# Refining a minibinder against a cupin domain, one mutant at a time

The target is a cupin domain-containing protein from Betaproteobacteria, and the sequence used here may represent just one of its domains.

Target sequence: MKPGEKYTAQYMVAVFTPGMTTPVHRHPGPEAWYTLSGEVCLETPNGKVVGRAGESTIVPAGPPMKLTATGTEKRRSLVLILHETSEPSGILASDWTPKGLCK

The binder is a 74-residue miniprotein made of helices and strands.

Starting binder sequence: GKTTLETFNLEIDEAIEQLKKMLRESKNPEHRIILRSAISLVEFAKKKGLKALVTIVYLSKEGDKISVTIDVSN

Predicted starting complex, target first:
Amino acid sequence: MKPGEKYTAQYMVAVFTPGMTTPVHRHPGPEAWYTLSGEVCLETPNGKVVGRAGESTIVPAGPPMKLTATGTEKRRSLVLILHETSEPSGILASDWTPKGLCK
Amino acid sequence: GKTTLETFNLEIDEAIEQLKKMLRESKNPEHRIILRSAISLVEFAKKKGLKALVTIVYLSKEGDKISVTIDVSN
């Protein structure tokens, strides 16, 4: 953390119905989820990460990503996004196209 | 659903007390977990002398989006 800089911690419960997906985006800061129910699939240039109920996932700042709720139940996760307050929490990205690894 | 926004501009000890008040009033288990984590995060910021803004977003029983922001000043 930079001295004198202000940091934002954004807490939410993320709820996605099956098949819902994000646009392709990236985060200036890290994100963490703890998945309560359902299943979530995150595609990055390095492959996919699947989160299931009872699992925690760390999403690093930087790489572009696309998130999809996979499976048959609503995805519910506790989410923390941490970033410098001067930065947006997320930024649309057009420099990468997913391979469709999350269906 | 409607969106409700609240912003508190509080010194750090006041921010901790506001979050504890919200925790005492909350009956939603997921919101209570979030609030405990937010309290711990602000207590950490206090120990380290960090400036913080904490935003908590949740849905009411009626489906309204509620966003509470606590802007912590030194």
């Amino acid at each position: 953390m930079k001295p004198g800089e202000k940091y934002t911690a954004q807490y939410m419960v993320a709820v996605f119905t099956p098949g819902m997906t994000t646009p392709v985006h990236r985060h200036p800061g890290p994100e963490a989820w703890y998945t309560l129910s359902g299943e979530v699939c995150l595609e990055t240039p390095n492959g996919k990460v699947v989160g299931r109920a009872g699992e925690s996932t760390i999403v690093p700042a930087g790489p572009p990503m696309k998130l999809t709720a996979t499976g048959t139940e609503k995805r519910r996760s506790l989410v923390l996004i941490l970033h410098e307050t001067s930065e947006p929490s997320g930024i649309l990205a057009s420099d990468w196209t997913p391979k469709g690894l999350c269906k | 659903g409607k969106t409700t926004l609240e912003t508190f501009n509080l010194e750090i000890d006041e921010a901790i007390e506001q979050l504890k008040k919200m925790l005492r009033e909350s009956k939603n288990p997921e919101h209570r977990i979030i609030l405990r984590s937010a309290i711990s995060l602000v207590e950490f910021a206090k120990k380290k002398g960090l400036k913080a803004l904490v935003t908590i977003v949740y849905l009411s029983k009626e489906g309204d989006k509620i966003s509470v922001t606590i802007d912590v000043s030194n």

The site on the target consists mainly of a strand running from Tyr7 to Val13, the N-terminal loop before it, and residues of other strands, including Leu36, Arg76 and Leu78. In the starting design, strand 2 of the binder pairs with the target through backbone hydrogen bonds to Tyr7, Ala9 and Tyr11. Helix 2 lies over target Tyr11 and Leu78, while salt bridges join binder Glu30 to target Arg76 and binder Asp71 to target Lys6.

Every structure here is predicted, and every binding outcome is computed rather than measured. Each mutant is made from, and compared with, the best design so far, called the template.

## 1. L53N, V57N and K65Q

Binder Leu53, in strand 2, pairs with the backbone of target Tyr7 and Ala9 and rests against Thr8. Binder Val57 pairs with target Tyr11, while Lys65, in binder strand 3, makes no lasting contact. One would expect this mutant to bind the target more tightly than the starting design.

Asn53 keeps the earlier contacts and adds a hydrogen bond to target Lys6. Asn57 adds one to the backbone of target Tyr11 and touches Met12, and the backbone of binder Val72 now bonds to target Lys6. The amides plausibly help by reaching polar groups that hydrocarbon side chains cannot bond with, though no single change can take the credit. This mutant becomes the template.

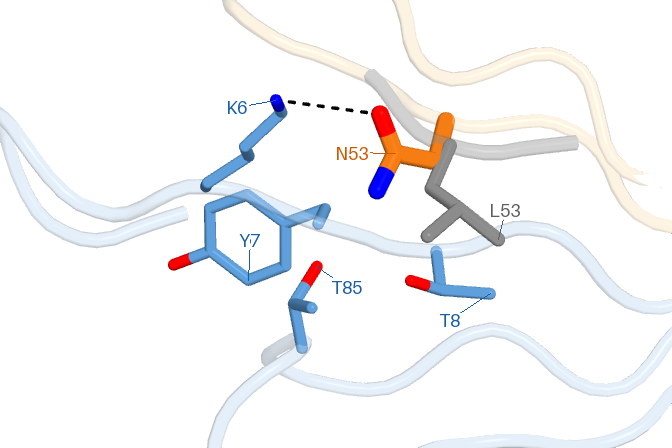
L53N, with the old side chain in gray, the new one in orange, and target Lys6, Tyr7, Thr8 and Thr85 in blue. Only one of the repeated predictions is pictured each time, with dashes for its possible hydrogen bonds; the description keeps to bonds found in a majority of the models.

## 2. H31F, N53L and S67N

Binder His31 and Ser67 have no regular partners on the target, whereas Asn53 joins the strand pairing and bonds to target Lys6. The binder is changed at all three, and what follows for predicted binding is severe impairment.

The binder docks differently, with Phe31 against target Val13, Asn67 against target Met12, and Leu53 out of contact. Leucine supports strand pairing in the starting design, so its return alone is an unlikely explanation for the shift. The template is kept.

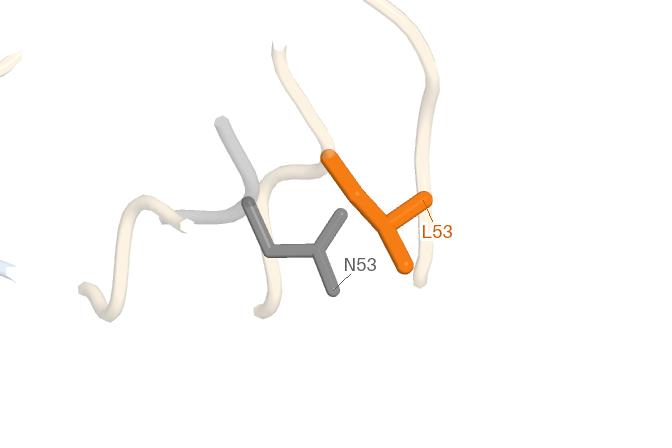
N53L, with the old binder laid onto the new pose and no target residue near enough to draw.

## 3. A38S, L41N and A52V

In binder helix 2, Ala38 sits against target Tyr11 and Leu41 against target Ala9. Ala52, in strand 2, grazes target Tyr7. This mutant is predicted to leave the binder far less able to bind the target.

No reliable placement emerges, so there are no new contacts to read. Making two nonpolar contact residues polar may weaken the helix face, but the valine could also contribute. None of the changes is retained.

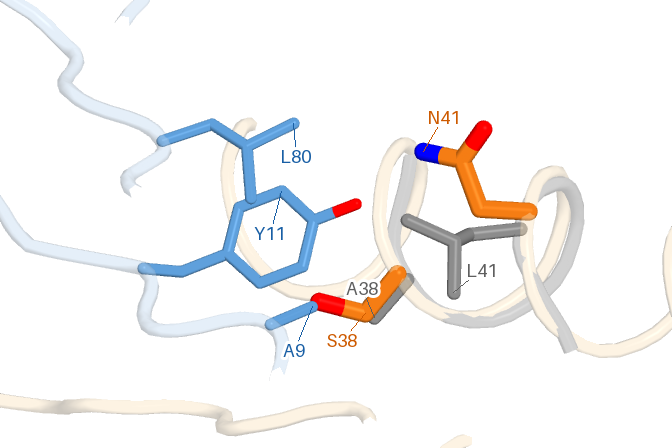
L41N and A38S, laid onto the earlier pose beside target Ala9, Tyr11 and Leu80.

## 4. E43K

Binder Glu43 belongs to helix 2 but has no consistent contact with the target. E43K leaves the modelled hold of the binder about as it was.

Lys43 finds no partner either, which probably explains why a full charge reversal matters so little. The template keeps its glutamate.

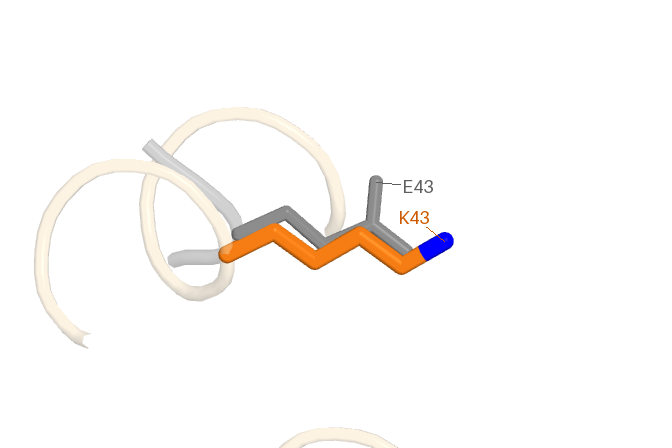
E43K, with no target residue close enough to show.

## 5. T55L

Binder Thr55 lies at the center of the strand pairing, bonded through its backbone to target Ala9 and Tyr11 and touching Gln10. Given T55L, the mutant is expected to fall far short of the template in binding the target.

The binder shifts to another pose, in which Leu55 has no stable contact. Threonine branches at its beta carbon, a shape that favors extended strands. Leucine is longer and branches farther out, so it may support the strand less well or fit poorly beside target Gln10. The change is dropped.

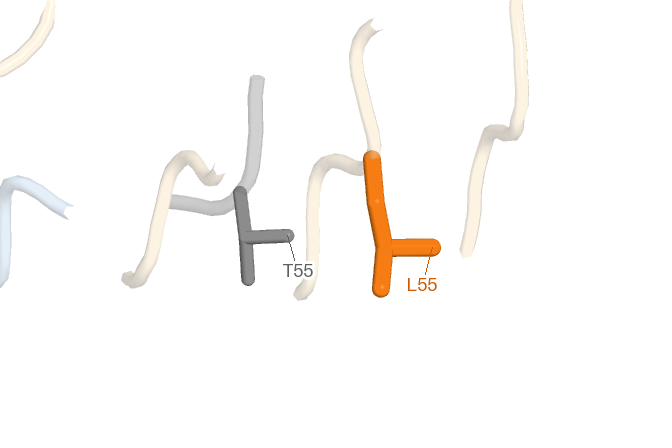
T55L, with the old binder overlaid on the new pose and no target residue within drawing range.

## 6. T55V

The same threonine, paired with target Ala9 and Tyr11 and lying against Gln10, now becomes valine. With T55V, the predicted hold of the binder on the target tightens.

Val55 makes the same contacts, so these do not explain the gain. Valine preserves the size and beta branching that leucine lacks while trading a hydroxyl for a methyl group, which may steady the strand or make burial easier. This mutant becomes the template.

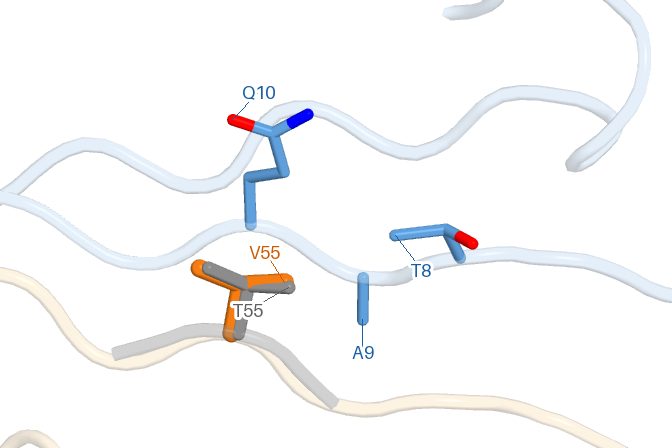
T55V beside target Thr8, Ala9 and Gln10.

## 7. E43K

In the template that now carries Val55, binder Glu43 still has no partner on the target. One would expect the E43K mutant to bind about as tightly as this template.

Lys43 again stays out of the interface. The bond from the backbone of binder Val72 to target Lys6 disappears at no clear cost, suggesting that it is dispensable. The template stays as it is.

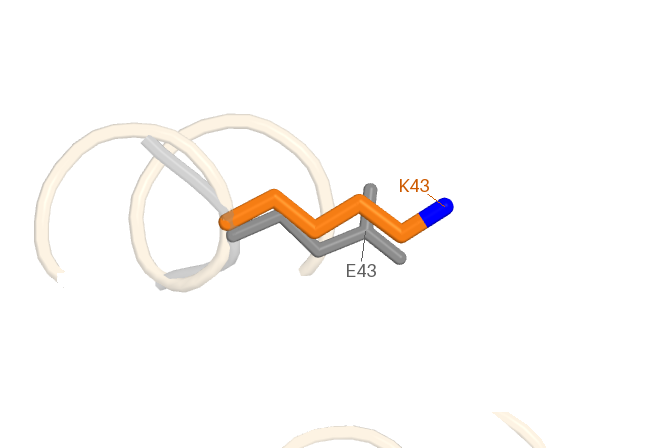
E43K in the Val55 background, with no target residue near enough to draw.

## 8. E30A, L50Y and K51E

Binder Glu30 forms a salt bridge with target Arg76 and touches Val13, Leu36 and Leu78. In a binder loop, Leu50 meets target Met1 and Lys51 pairs with the backbone of target Tyr7. When all three are changed, what follows for computed binding is impairment.

The pose alters. Ala30 only brushes the former partners of the glutamate, Tyr50 hardly reaches target Met1, and Glu51 loses contact. Removing the salt bridge is a plausible cause, but its effect cannot be separated from the loop changes. The mutant is set aside.

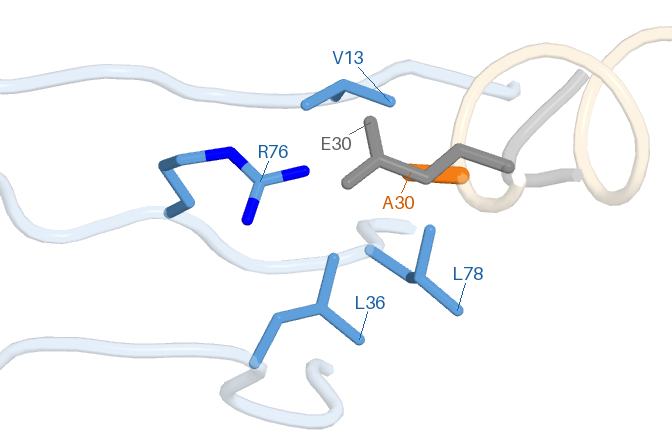
E30A with target Val13, Leu36, Arg76 and Leu78.

## 9. V68I

Binder Val68, in strand 3, does not regularly touch the target. The V68I mutant is predicted to leave the binder about as able to bind as before.

Ile68 also remains outside the interface, and the fold seems to accommodate the extra carbon. The template retains valine.

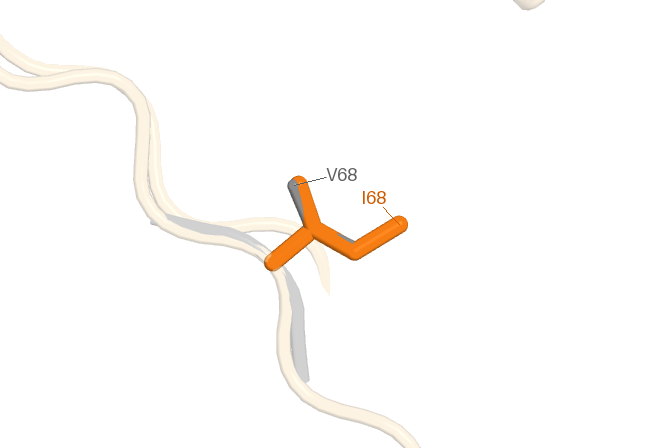
V68I, with no target residue close enough to appear.

## 10. V72T

Binder Val72, also in strand 3, bonds to target Lys6 through its backbone. V72T leaves the predicted hold much looser than that of the template.

Thr72 has no lasting contact, and binder Asn53 also loses its hydrogen bond to target Lys6. Since mutant 7 tolerates loss of the Val72 bond, that loss alone seems insufficient. The nonpolar side chain may instead help organize this part of the binder, a job that threonine, similar in shape but polar, does poorly. Val72 stays.

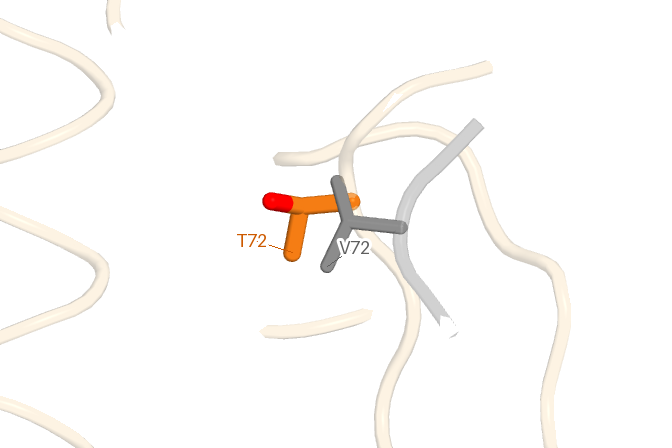
V72T, with no target residue within drawing range.

## 11. S37L

Binder Ser37, in helix 2, lies against target Tyr11 and hydrogen bonds to it through both side chain and backbone. Given S37L, the mutant is expected to fall far below the template in binding.

Leu37 still touches target Tyr11, but the hydrogen bonds are gone and the binder sits differently. Leucine has no hydroxyl, and its bulk probably prevents the same close approach to the tyrosine. The serine is kept.

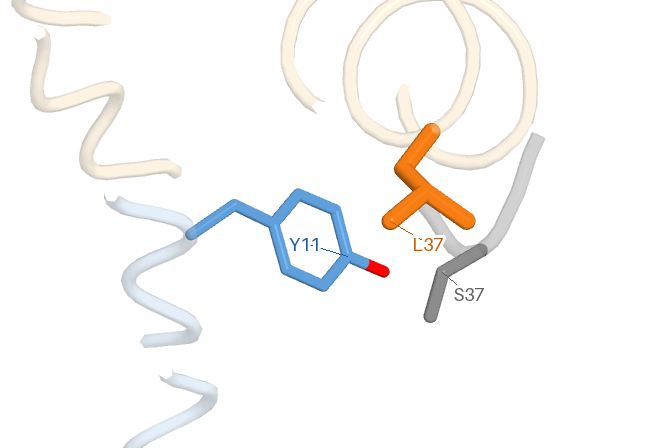
S37L next to target Tyr11.

## 12. L41F, V55P and I56L

Binder Leu41 touches target Ala9, Val55 pairs with target Ala9 and Tyr11, and Ile56 lightly brushes that tyrosine. With these three changes, the modelled hold on the target loosens sharply.

In a rearranged complex, Phe41 meets target Ala9 and Tyr11, while Pro55 and Leu56 are disengaged. Proline lacks the backbone amide hydrogen used in strand pairing, making it a natural suspect, although it is not tested alone. The template is unchanged.

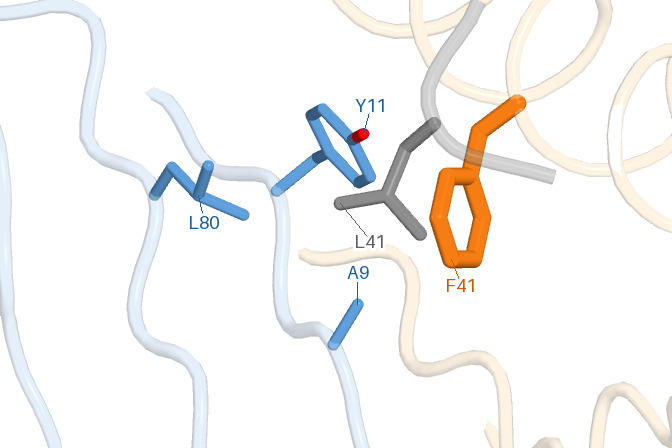
L41F with target Ala9, Tyr11 and Leu80.

## 13. A38G

Binder Ala38 rests against target Tyr11 and bonds to it through its backbone. One would expect the A38G mutant to bind far more weakly than the template.

The binder adopts another pose, with Gly38 only skimming the tyrosine. The lost methyl group likely matters both as a contact and because glycine makes helices less stable. Alanine remains.

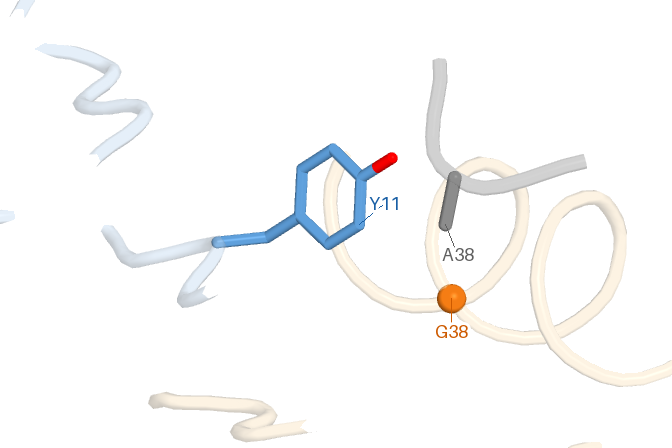
A38G beside target Tyr11.

## 14. I34M, V54I and V55K

Binder Ile34 nestles among target Tyr11, Met12 and Leu78. Binder Val54 also touches that tyrosine, and Val55 pairs with the target strand. All three are changed, and the predicted consequence for binding is a large impairment.

The binder cannot be placed with confidence. Lysine at position 55 lacks the compact, branched shape that seems preferred there, but either change around target Tyr11 could share the blame. None is carried forward.

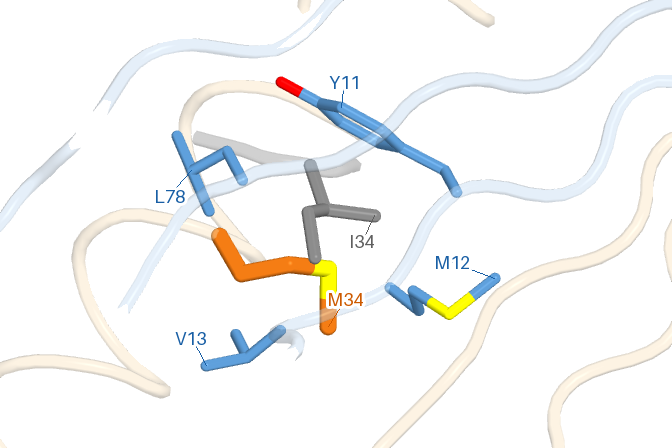
I34M with target Tyr11, Met12, Val13 and Leu78.

## 15. V72K

Binder Val72, whose backbone bonds to target Lys6, now becomes lysine. This mutant is expected to leave the binder much less able to bind the target.

No dependable docking arrangement is found. Repulsion from target Lys6 is possible, but uncharged threonine also fares badly, so a need for a nonpolar side chain better fits both results. The template keeps valine.

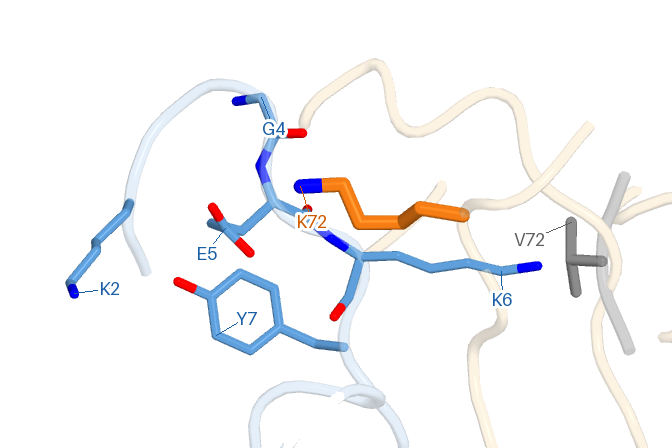
V72K, laid onto the earlier pose near target Lys2, Gly4, Glu5, Lys6 and Tyr7.

## 16. I34L

Binder Ile34, in contact with target Tyr11, Met12 and Leu78, is now changed on its own. I34L leaves the computed hold on the target essentially as it was.

Leu34 reaches the same residues, and binder Ile56 settles against target Tyr11. This nonpolar patch apparently accepts either isomer. The template continues with isoleucine.

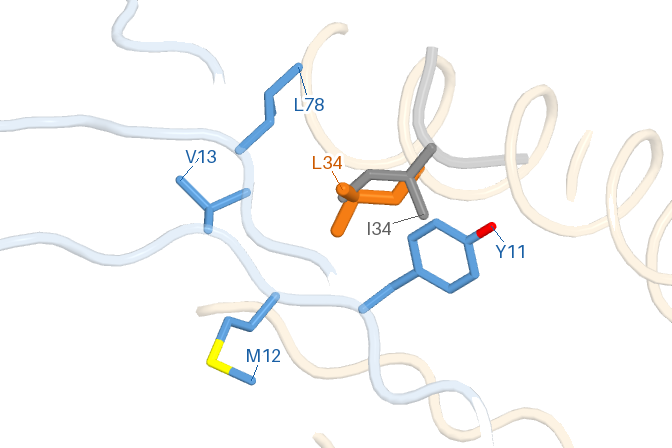
I34L among target Tyr11, Met12, Val13 and Leu78.

## 17. N28D

Binder Asn28 lies in the loop before helix 2, without a regular target contact. Given N28D, the mutant is expected to surpass the template in binding.

Asp28 has no such contact either, but the interface adjusts elsewhere. Binder Leu41, Ile56 and Tyr58 gain contacts with target Leu80, Tyr11 and Val13, respectively. Binder Asn57 gives up its side-chain bond to target Tyr11 and its contact with Met12. Aspartate often stabilizes the start of a helix, so the benefit may be indirect, though the contacts do not establish this. The change is kept.

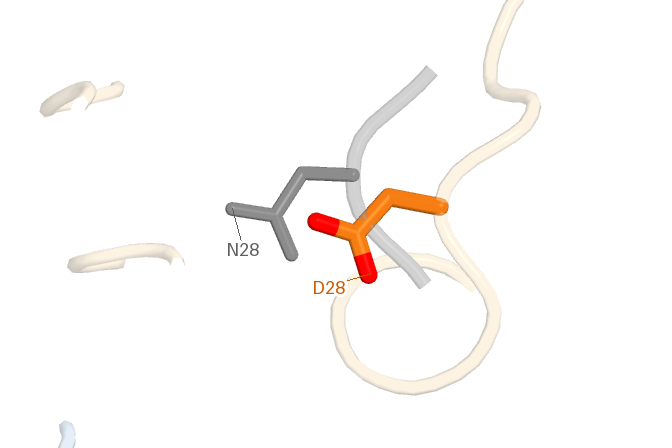
N28D, with no target residue close enough to draw.

## The resulting design

The best design overall is mutant 17, which carries N28D, L53N, T55V, V57N and K65Q. It is predicted to bind far better than the starting design, and its interface is modelled with confidence.

Final binder sequence: GKTTLETFNLEIDEAIEQLKKMLRESKDPEHRIILRSAISLVEFAKKKGLKANVVINYLSKEGDQISVTIDVSN

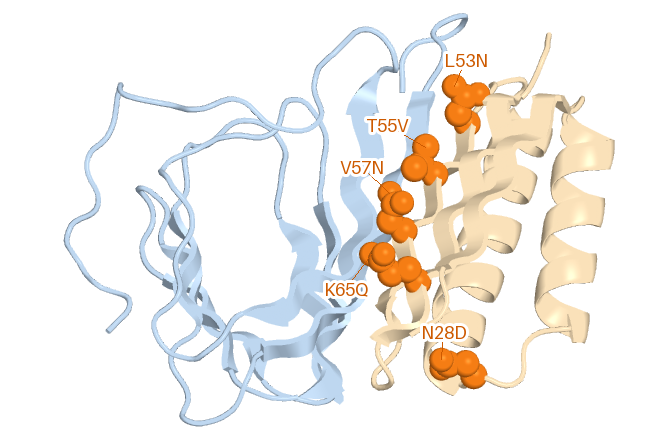
The whole final complex, with the target in pale blue, the binder in pale orange, and side chains that differ from the start as orange spheres.

## What this target wants from a binder

The predictions favor a binder strand that pairs with target Tyr7, Ala9 and Tyr11. On that strand, position 55 suits a small beta-branched residue, with valine ahead of threonine. Asparagine at 53 adds a hydrogen bond to target Lys6, although its benefit is seen only alongside other changes.

They also favor a helix fitted closely around target Tyr11, with serine at binder position 37, alanine at 38, and isoleucine or leucine at 34. In the best model, binder Ile33 and Leu41 cover target Leu78 and Leu80, while binder Glu30 and Asp71 offer acidic partners to target Arg76 and Lys6. Valine at 72 and aspartate at 28 are preferred, perhaps because they support the binder's own structure.

The predictions argue against leucine at binder position 37 or 55, glycine at 38, and polar or charged residues at 72. With less certainty, since the evidence comes from combined changes, they also discourage proline or lysine at 55, polar residues at 38 and 41, and loss of the acid at 30.